# Fitting a helical minibinder to a Pseudomonas DUF3077 protein

How do you cover a long, oily stretch of helix that has polar and charged groups scattered along it? A binder has to displace water from the leucines, isoleucines and valines without crowding them or stranding a charge. That was the problem posed by this target, a DUF3077 domain-containing protein from Pseudomonas.

Target sequence: MDFYLKPTPEKETSDKPNTIFRIAPDVDSECLLANLSENLASANAMISDLAFDLEGSRRHVALGILQVIEVSELLANRALDIVEVR

Starting binder, 92 residues in three helices: DNEIIKRYFENAIELLEKLAELAEVLAEEGEDESEELKALYRQLAAELAELVRLLKEFISDPEGSEEEVREIEEVIRRIKEIIRKIIEKIEQ

Co-folded model of the target and the binder:
């Protein structure tokens, strides 16, 4: 009934234009991954500094976060290598 | 002192939130990938979100308990395993 041609809106799901960056062809995956890798490297330095100044439970948690950052950095670099087509 | 330390943790939490969001994007928008890889990205996003939740509780509790630390360490272990599996898949 809406415009007499479509009983439902043109799209039944909300069509949010690019609220989340896409990795596919209209987003530069190389640039995105390179920025991610740089952010992770910066975070590595920050968390290492934090862990150095902590003791006990806070230190253990900071070291755990560092482990996540390190493996995430590895993932980002591997993905970047693949996208760059070496 | 305590405010600097808390700010460092808050910055780390914000990074982990961005990583969780990115994992969700890769699971939904990376249509060139296998269903197994998409499932791994969904698992990664879920575990990162859980880690963020636990970390927010941890920094709000000045006497973080051994149970809180154990929960955090367990989630971290799962995240590391998921990332290892993802790396294996993308290198194939």
């Amino acid at each position: 009934m809406d415009f007499y041609l479509k009983p439902t809106p043109e799209k039944e799901t909300s069509d949010k234009p690019n609220t989340i960056f896409r990795i596919a062809p209209d987003v530069d995956s190389e640039c995105l991954l390179a920025n991610l890798s740089e952010n992770l490297a910066s975070a590595n330095a920050m968390i290492s500094d934090l862990a150095f100044d902590l003791e006990g439970s806070r230190r253990h948690v900071a070291l755990g976060i560092l482990q996540v950052i390190e493996v995430s950095e590895l993932l980002a670099n591997r993905a970047l290598d693949i996208v760059e087509v070496r | 002192d305590n405010e600097i330390i808390k700010r460092y943790f808050e910055n780390a939490i914000e990074l982990l939130e961005k990583l969780a969001e990115l994992a969700e994007v890769l699971a939904e928008e990376g249509e060139d990938e296998s269903e197994e890889l998409k499932a791994l990205y969904r698992q990664l996003a879920a575990e990162l979100a859980e880690l963020v939740r636990l970390l927010k509780e941890f920094i709000s509790d000045p006497e973080g308990s051994e149970e809180e630390v154990r929960e955090i360490e367990e989630v971290i272990r799962r995240i590391k395993e998921i990332i290892r599996k993802i790396i294996e898949k993308i290198e194939q």

All structures and outcomes here were predicted by computer, and none was tested in the lab. Each trial applied one or two swaps to the best binder so far, called the baseline.

## Trial 1: F9Q

Phe9, on the binder's first helix, nestled among the target's Leu50, Leu54, Val61, Ala62 and Ile65. In terms of predicted binding, F9Q was a large step backward. The variant could not be placed on the target with confidence, probably because a polar amide was a poor substitute for a ring in this greasy pocket.

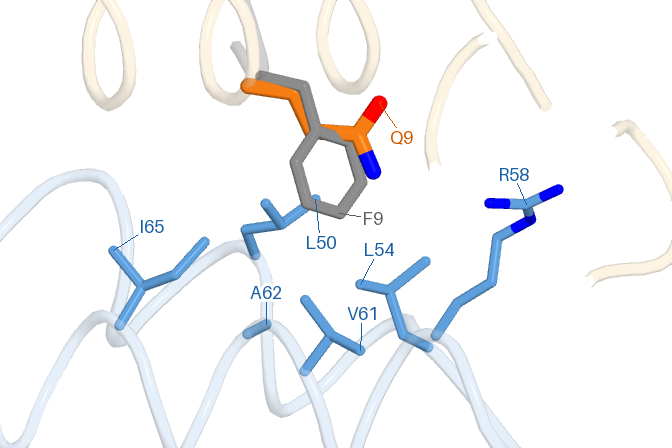
F9Q, with the old side chain in gray, the new one in orange, and target residues including Leu50, Leu54 and Ile65 in blue. Throughout, dashed lines are the polar contacts of just the one model drawn; some don't hold up in repeat predictions, and the text doesn't count them.

## Trial 2: F9E

F9E traded the same pocket-filling ring for a negative charge. This variant was predicted to bind far worse than the baseline. Glu9 formed a salt bridge with the target's Arg58 but gave up the pocket contacts, and the ion pair apparently could not repay that loss. Phe9 stayed.

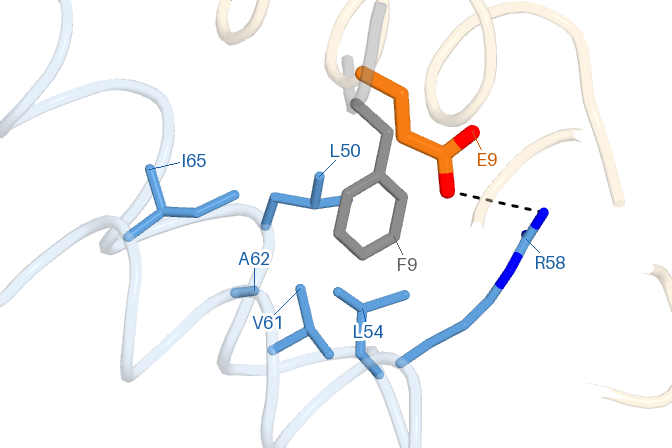
F9E beside the target's Leu50, Leu54, Arg58 and Ile65.

## Trial 3: K80V

Lys80, on the binder's third helix, hydrogen-bonded to the target's Gln67 and leaned on Val71. With K80V, the predicted strength of binding grew, and this became the baseline.

Val80 touched both partners without the hydrogen bond, while binder Leu19 lost contact with target Leu36. A compact nonpolar group may have been cheaper to bury here than a flexible, charged lysine.

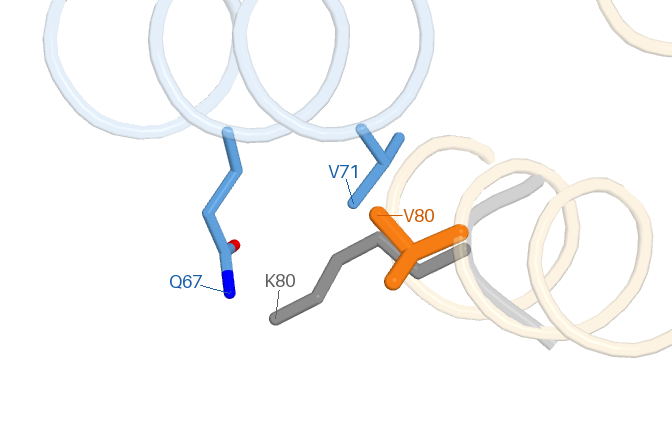
K80V near the target's Gln67 and Val71, with the old binder overlaid on the new pose.

## Trial 4: L37I and E91V

The binder's Leu37, on helix two, had no lasting target contact, while Glu91, on helix three, formed a salt bridge with target Arg78. Together, L37I and E91V hurt predicted binding and were dropped. Ile37 stayed off the interface, and Val91 rested against Arg78 without pairing with its charge. The missing salt bridge was the likelier cause, though neither swap was tried alone.

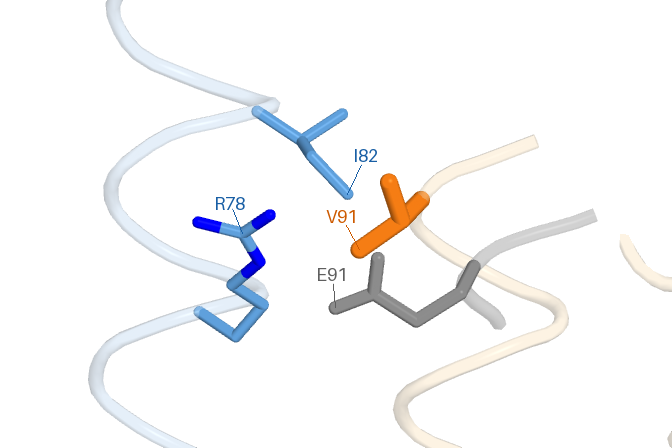
E91V beside the target's Arg78 and Ile82.

## Trial 5: Y8A and F9G

These swaps removed two neighboring binder rings: Tyr8, which lay against target Leu50, and the pocket-filling Phe9. The baseline was predicted to remain the better binder by far. Ala8 still reached Leu50, but Gly9 made no stable contact and the binder shifted on the target. An emptied pocket would fit the earlier Phe9 results, and glycine may also have loosened the helix.

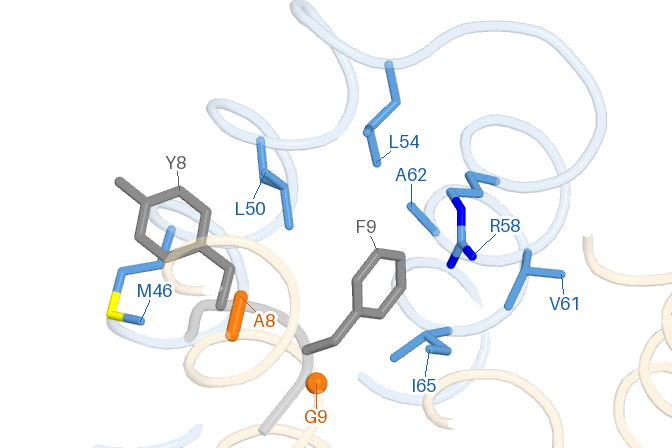
Y8A and F9G, with target residues including Met46, Leu50, Leu54 and Ile65.

## Trial 6: L55F

Leu55, on the binder's second helix, touched the target's Ile65. For modelled binding, L55F was a major setback, and leucine stayed. Phe55 reached target Val61 as well as Ile65, but the binder's Phe9 and Ala12 both lost Ile65, and Phe9 also lost target Leu54. The added ring seems to have crowded out existing packing.

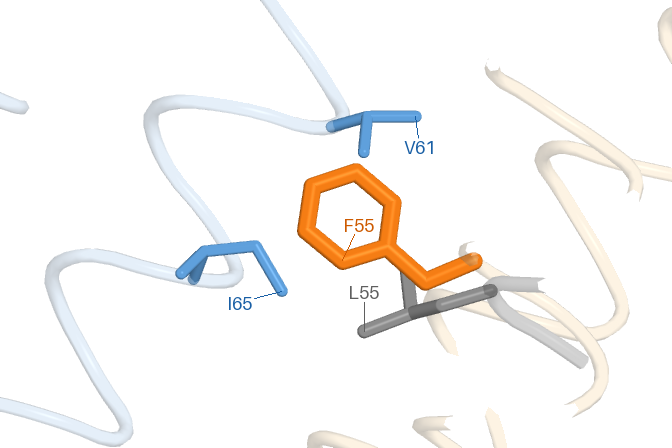
L55F next to the target's Val61 and Ile65.

## Trial 7: N11K

The binder's Asn11, on helix one, lay against target Met46. The N11K variant was expected to bind about as well as the baseline and was not kept. Lys11 held the same contact, suggesting that either polar side chain would serve. A hydrogen bond appeared between binder Asn2 and target Arg58, with no evident benefit.

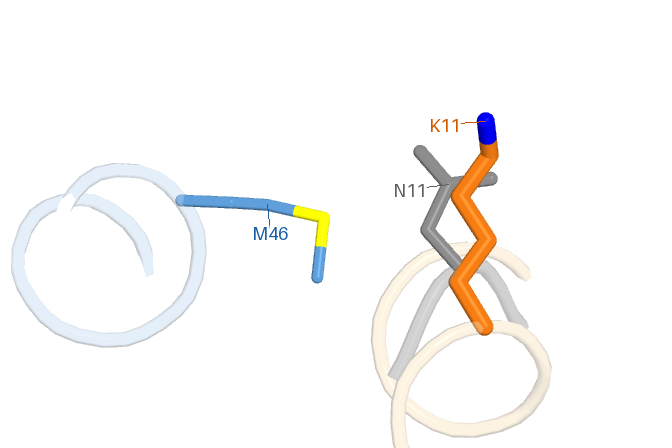
N11K beside the target's Met46.

## Trial 8: N11L and I87F

N11L again replaced the binder's neighbor of target Met46, while I87F enlarged a third-helix residue that sat on the target's Leu74 and Leu75. Predicted binding strength shrank sharply, and both were discarded.

Leu11 and Phe87 kept those contacts, and Phe87 added target Arg78, but binder Ile90 lost the target's Arg78 and Ala79. The ring may have displaced its neighbor, although N11L could share the blame.

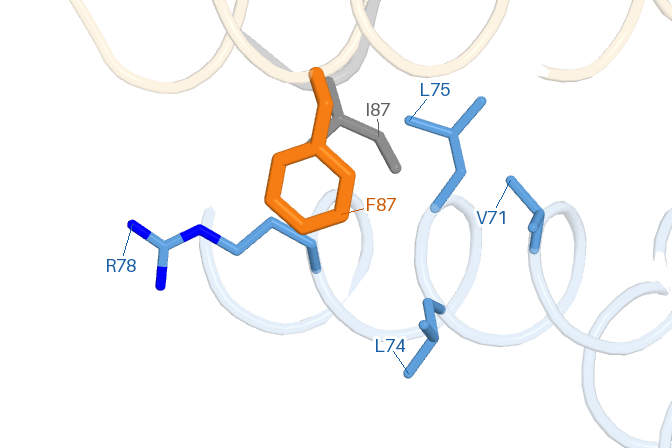
I87F among the target's Val71, Leu74, Leu75 and Arg78.

## Trial 9: L16Y and V69M

The binder's Leu16, on helix one, only grazed target Val68, and its Val69, on helix three, met target Ser57 and Val61. The combined change badly hurt predicted binding and was rejected.

Tyr16 pressed against the target's Val68 and Ile69 and hydrogen-bonded to the backbone of Ile65, while Met69 kept valine's partners. Elsewhere, binder Phe9, Ile72 and Ile90 lost target Leu54, Val61 and Arg78, respectively. Either larger side chain might have disturbed the fit along the interface.

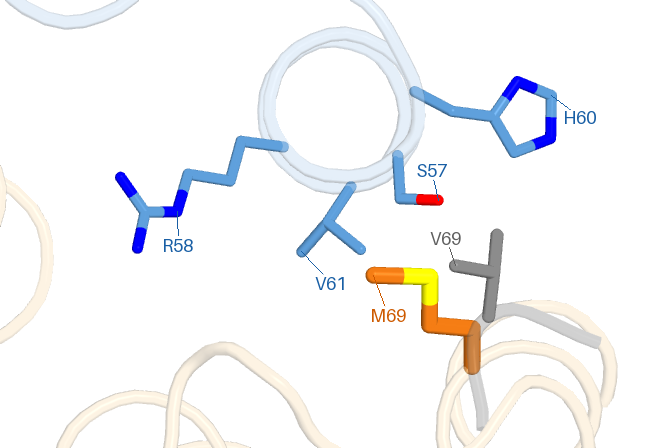
V69M near the target's Ser57, Arg58, His60 and Val61.

## Trial 10: E33N

Glu33 sat in a binder loop with no regular partner on the target. With E33N in place, computed binding matched the baseline, which was retained. Asn33 found no partner either, so the charge here probably mattered little.

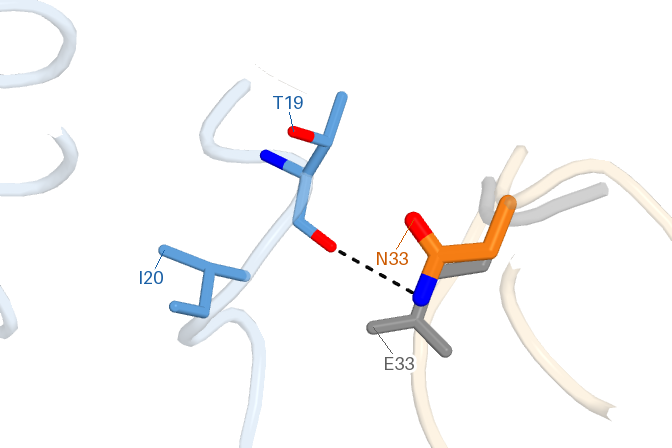
E33N with the target's Thr19 and Ile20.

## Trial 11: L51F and V69I

Binder Leu51, on helix two, just brushed target Val68, while binder Val69 rested on the target's Ser57 and Val61. In terms of predicted binding, L51F with V69I was neither a gain nor a loss, and the baseline stood.

Phe51 settled against target Ile65 and Val68, but the binder's Ile69 and Ile72 no longer reached Val61. New and lost packing may have cancelled out.

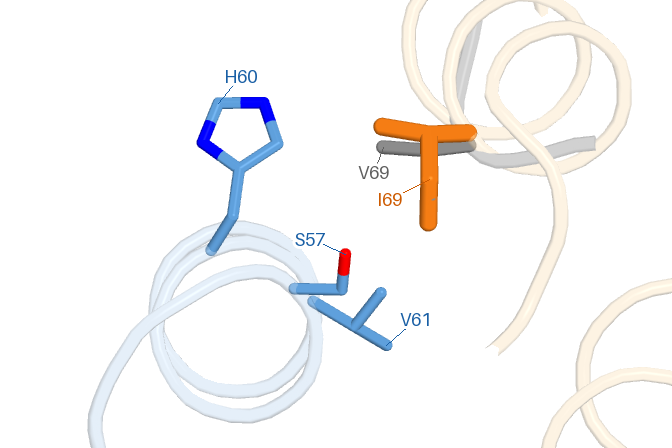
V69I near the target's Ser57, His60 and Val61, with the old binder overlaid on the new pose.

## Trial 12: E28Q

Glu28, on the binder's first helix, made no sustained contact with the target. The E28Q variant was modelled as binding about the same and was set aside. Gln28 also stayed clear of the target, which likely explained the indifference.

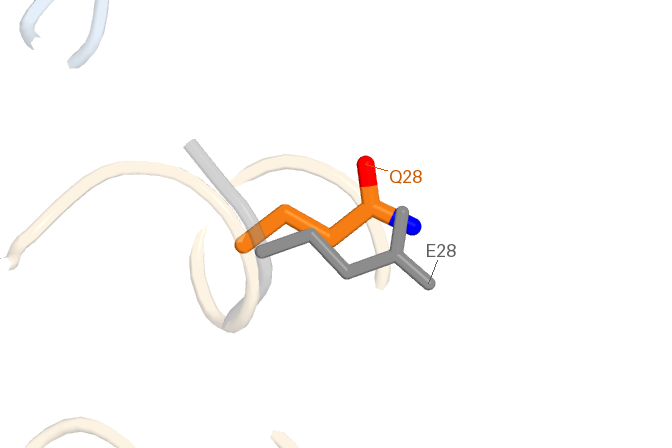
E28Q, with the old binder overlaid on the new pose and no target residue near enough to draw.

## Trial 13: E29Q and I76S

In the baseline, Glu29 on helix one had no consistent target partner, while Ile76 on helix three covered the target's Gly64 and Val68. With E29Q and I76S, predicted binding strength persisted, and neither was adopted.

Gln29 remained unengaged, and Ser76 kept only Gly64. Fresh contacts elsewhere, including binder Ala12 with target Ile47 and binder Leu19 with target Leu36, may have offset the smaller side chain.

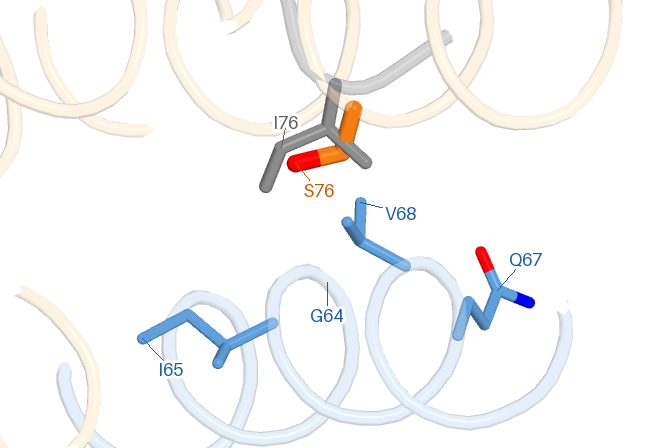
I76S facing the target's Gly64, Ile65, Gln67 and Val68.

## Trial 14: Y8K and L16F

Both swaps fell on the binder's first helix, where Tyr8 touched target Leu50 and Leu16 scarcely reached target Val68. The change helped predicted binding, and the pair joined K80V in the baseline.

Lys8 still lay against Leu50, while Phe16 spread across the target's Ile65, Val68 and Ile69. Binder Leu19 regained target Leu36, and binder Leu22 picked up target Ile23. The ring plausibly filled spare hydrophobic space without having to accommodate tyrosine's hydroxyl. However, each aromatic swap at position 16 came with a different companion, so Phe16 alone cannot be credited.

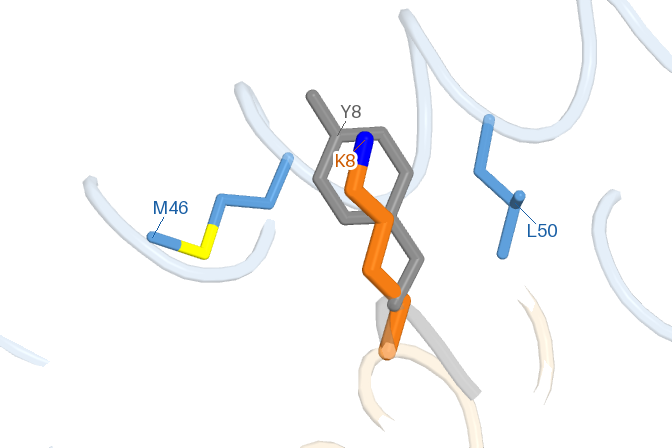
Y8K beside the target's Met46 and Leu50.

## Trial 15: V69E

V69E put a charge where the binder's valine touched target Ser57 and Val61. The variant was predicted to match the baseline as a binder, so valine stayed. Glu69 kept both contacts and hydrogen-bonded to the target's Ser57 and His60. Those bonds perhaps only repaid the cost of pulling a carboxylate partly out of water.

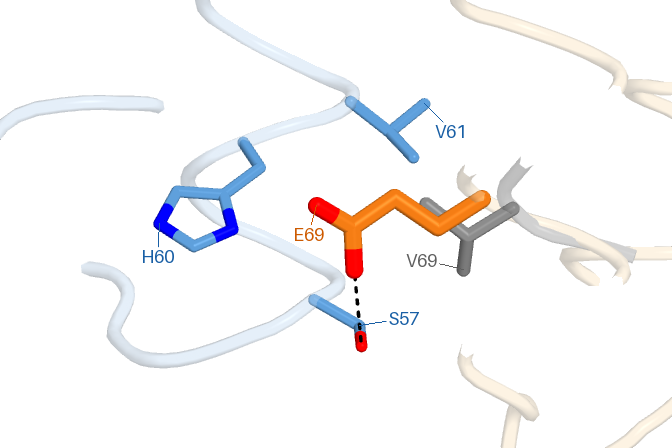
V69E with the target's Ser57, His60 and Val61.

## Trial 16: V69E and I90L

V69E returned alongside a swap at binder Ile90, which met the target's Arg78, Ala79 and Ile82 from the end of helix three. Predicted binding was neither better nor worse, leaving the baseline in place. Glu69 repeated its hydrogen bonds, and Leu90 held Arg78 and Ile82 but not Ala79. A similarly sized hydrophobic group apparently sufficed.

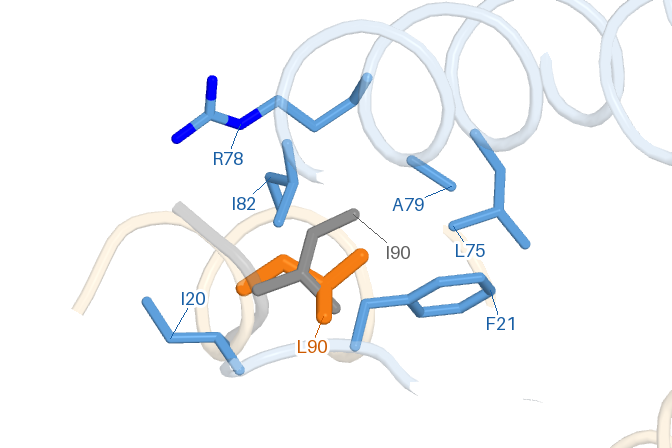
I90L among target residues including Arg78, Ala79 and Ile82.

## Trial 17: R84I and E91D

On the binder's third helix, Arg84 skimmed target Val71 and Glu91 paired with target Arg78. Together, R84I and E91D were neutral for computed binding and were not carried forward. Ile84 made no lasting contact, while Asp91 preserved the salt bridge. Set beside the E91V trial, this suggested that charge mattered more than length at position 91.

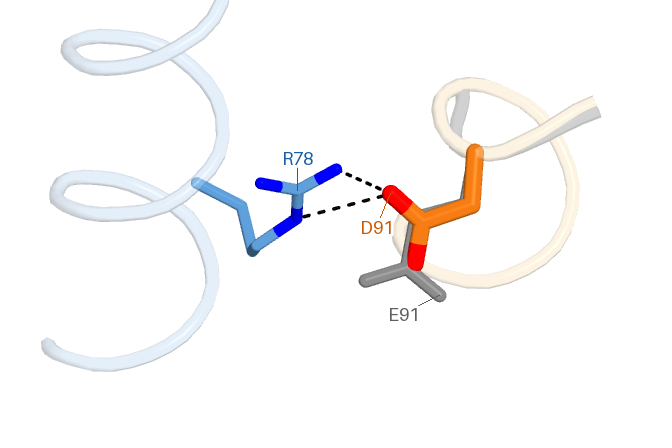
E91D next to the target's Arg78.

## Trial 18: V69Q and V80I

Binder Val69 lay on the target's Ser57 and Val61, and binder Val80 on the target's Gln67 and Val71. With V69Q and V80I, predicted binding equalled that of the baseline, which was kept.

Gln69 retained valine's contacts, hydrogen-bonded to Ser57 and reached target His60, whereas Ile80 held only Gln67. Both swaps may have been harmless, or small effects may have balanced.

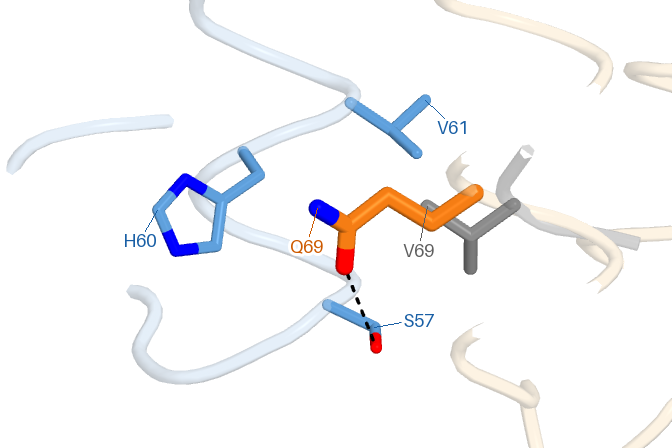
V69Q near the target's Ser57, His60 and Val61.

## The resulting design: Y8K, L16F and K80V

The best design overall came from trial 14. It had a confidently modelled interface and was predicted to bind far better than the starting binder.

Final sequence: DNEIIKRKFENAIELFEKLAELAEVLAEEGEDESEELKALYRQLAAELAELVRLLKEFISDPEGSEEEVREIEEVIRRIVEIIRKIIEKIEQ

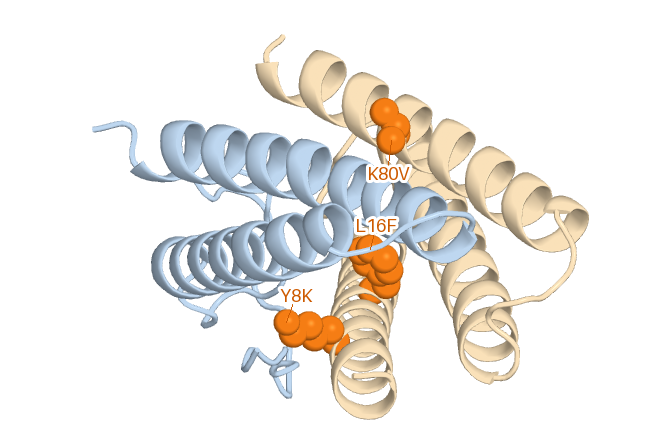
The whole final complex, with the target in pale blue, the binder in pale orange, and the Y8K, L16F and K80V side chains as orange spheres.

## What this target wants from a binder

The predictions favored a long hydrophobic face, anchored by binder Phe9 in the pocket around the target's Leu50, Leu54, Ala62 and Ile65. They also favored the binder pairing of Phe16, over target Ile65, Val68 and Ile69, with Lys8 beside target Leu50. On the binder's second helix, Leu55 and Phe58 continued the surface, as did a row of isoleucines on the third.

At binder position 80, a compact nonpolar side chain was preferred to lysine. Position 90 accepted isoleucine or leucine, and position 91 appeared to want an acid facing target Arg78. Binder position 69 tolerated polar groups without profiting from their hydrogen bonds, and removing charges at the noncontacting positions 28 and 33 changed little.

The predictions argued against polar or tiny replacements for Phe9, against a ring at binder position 55 and, less certainly, against one at 87. Extra bulk seemed most welcome where the old side chain fell short of the target, and least welcome where it pushed a well-seated neighbor aside.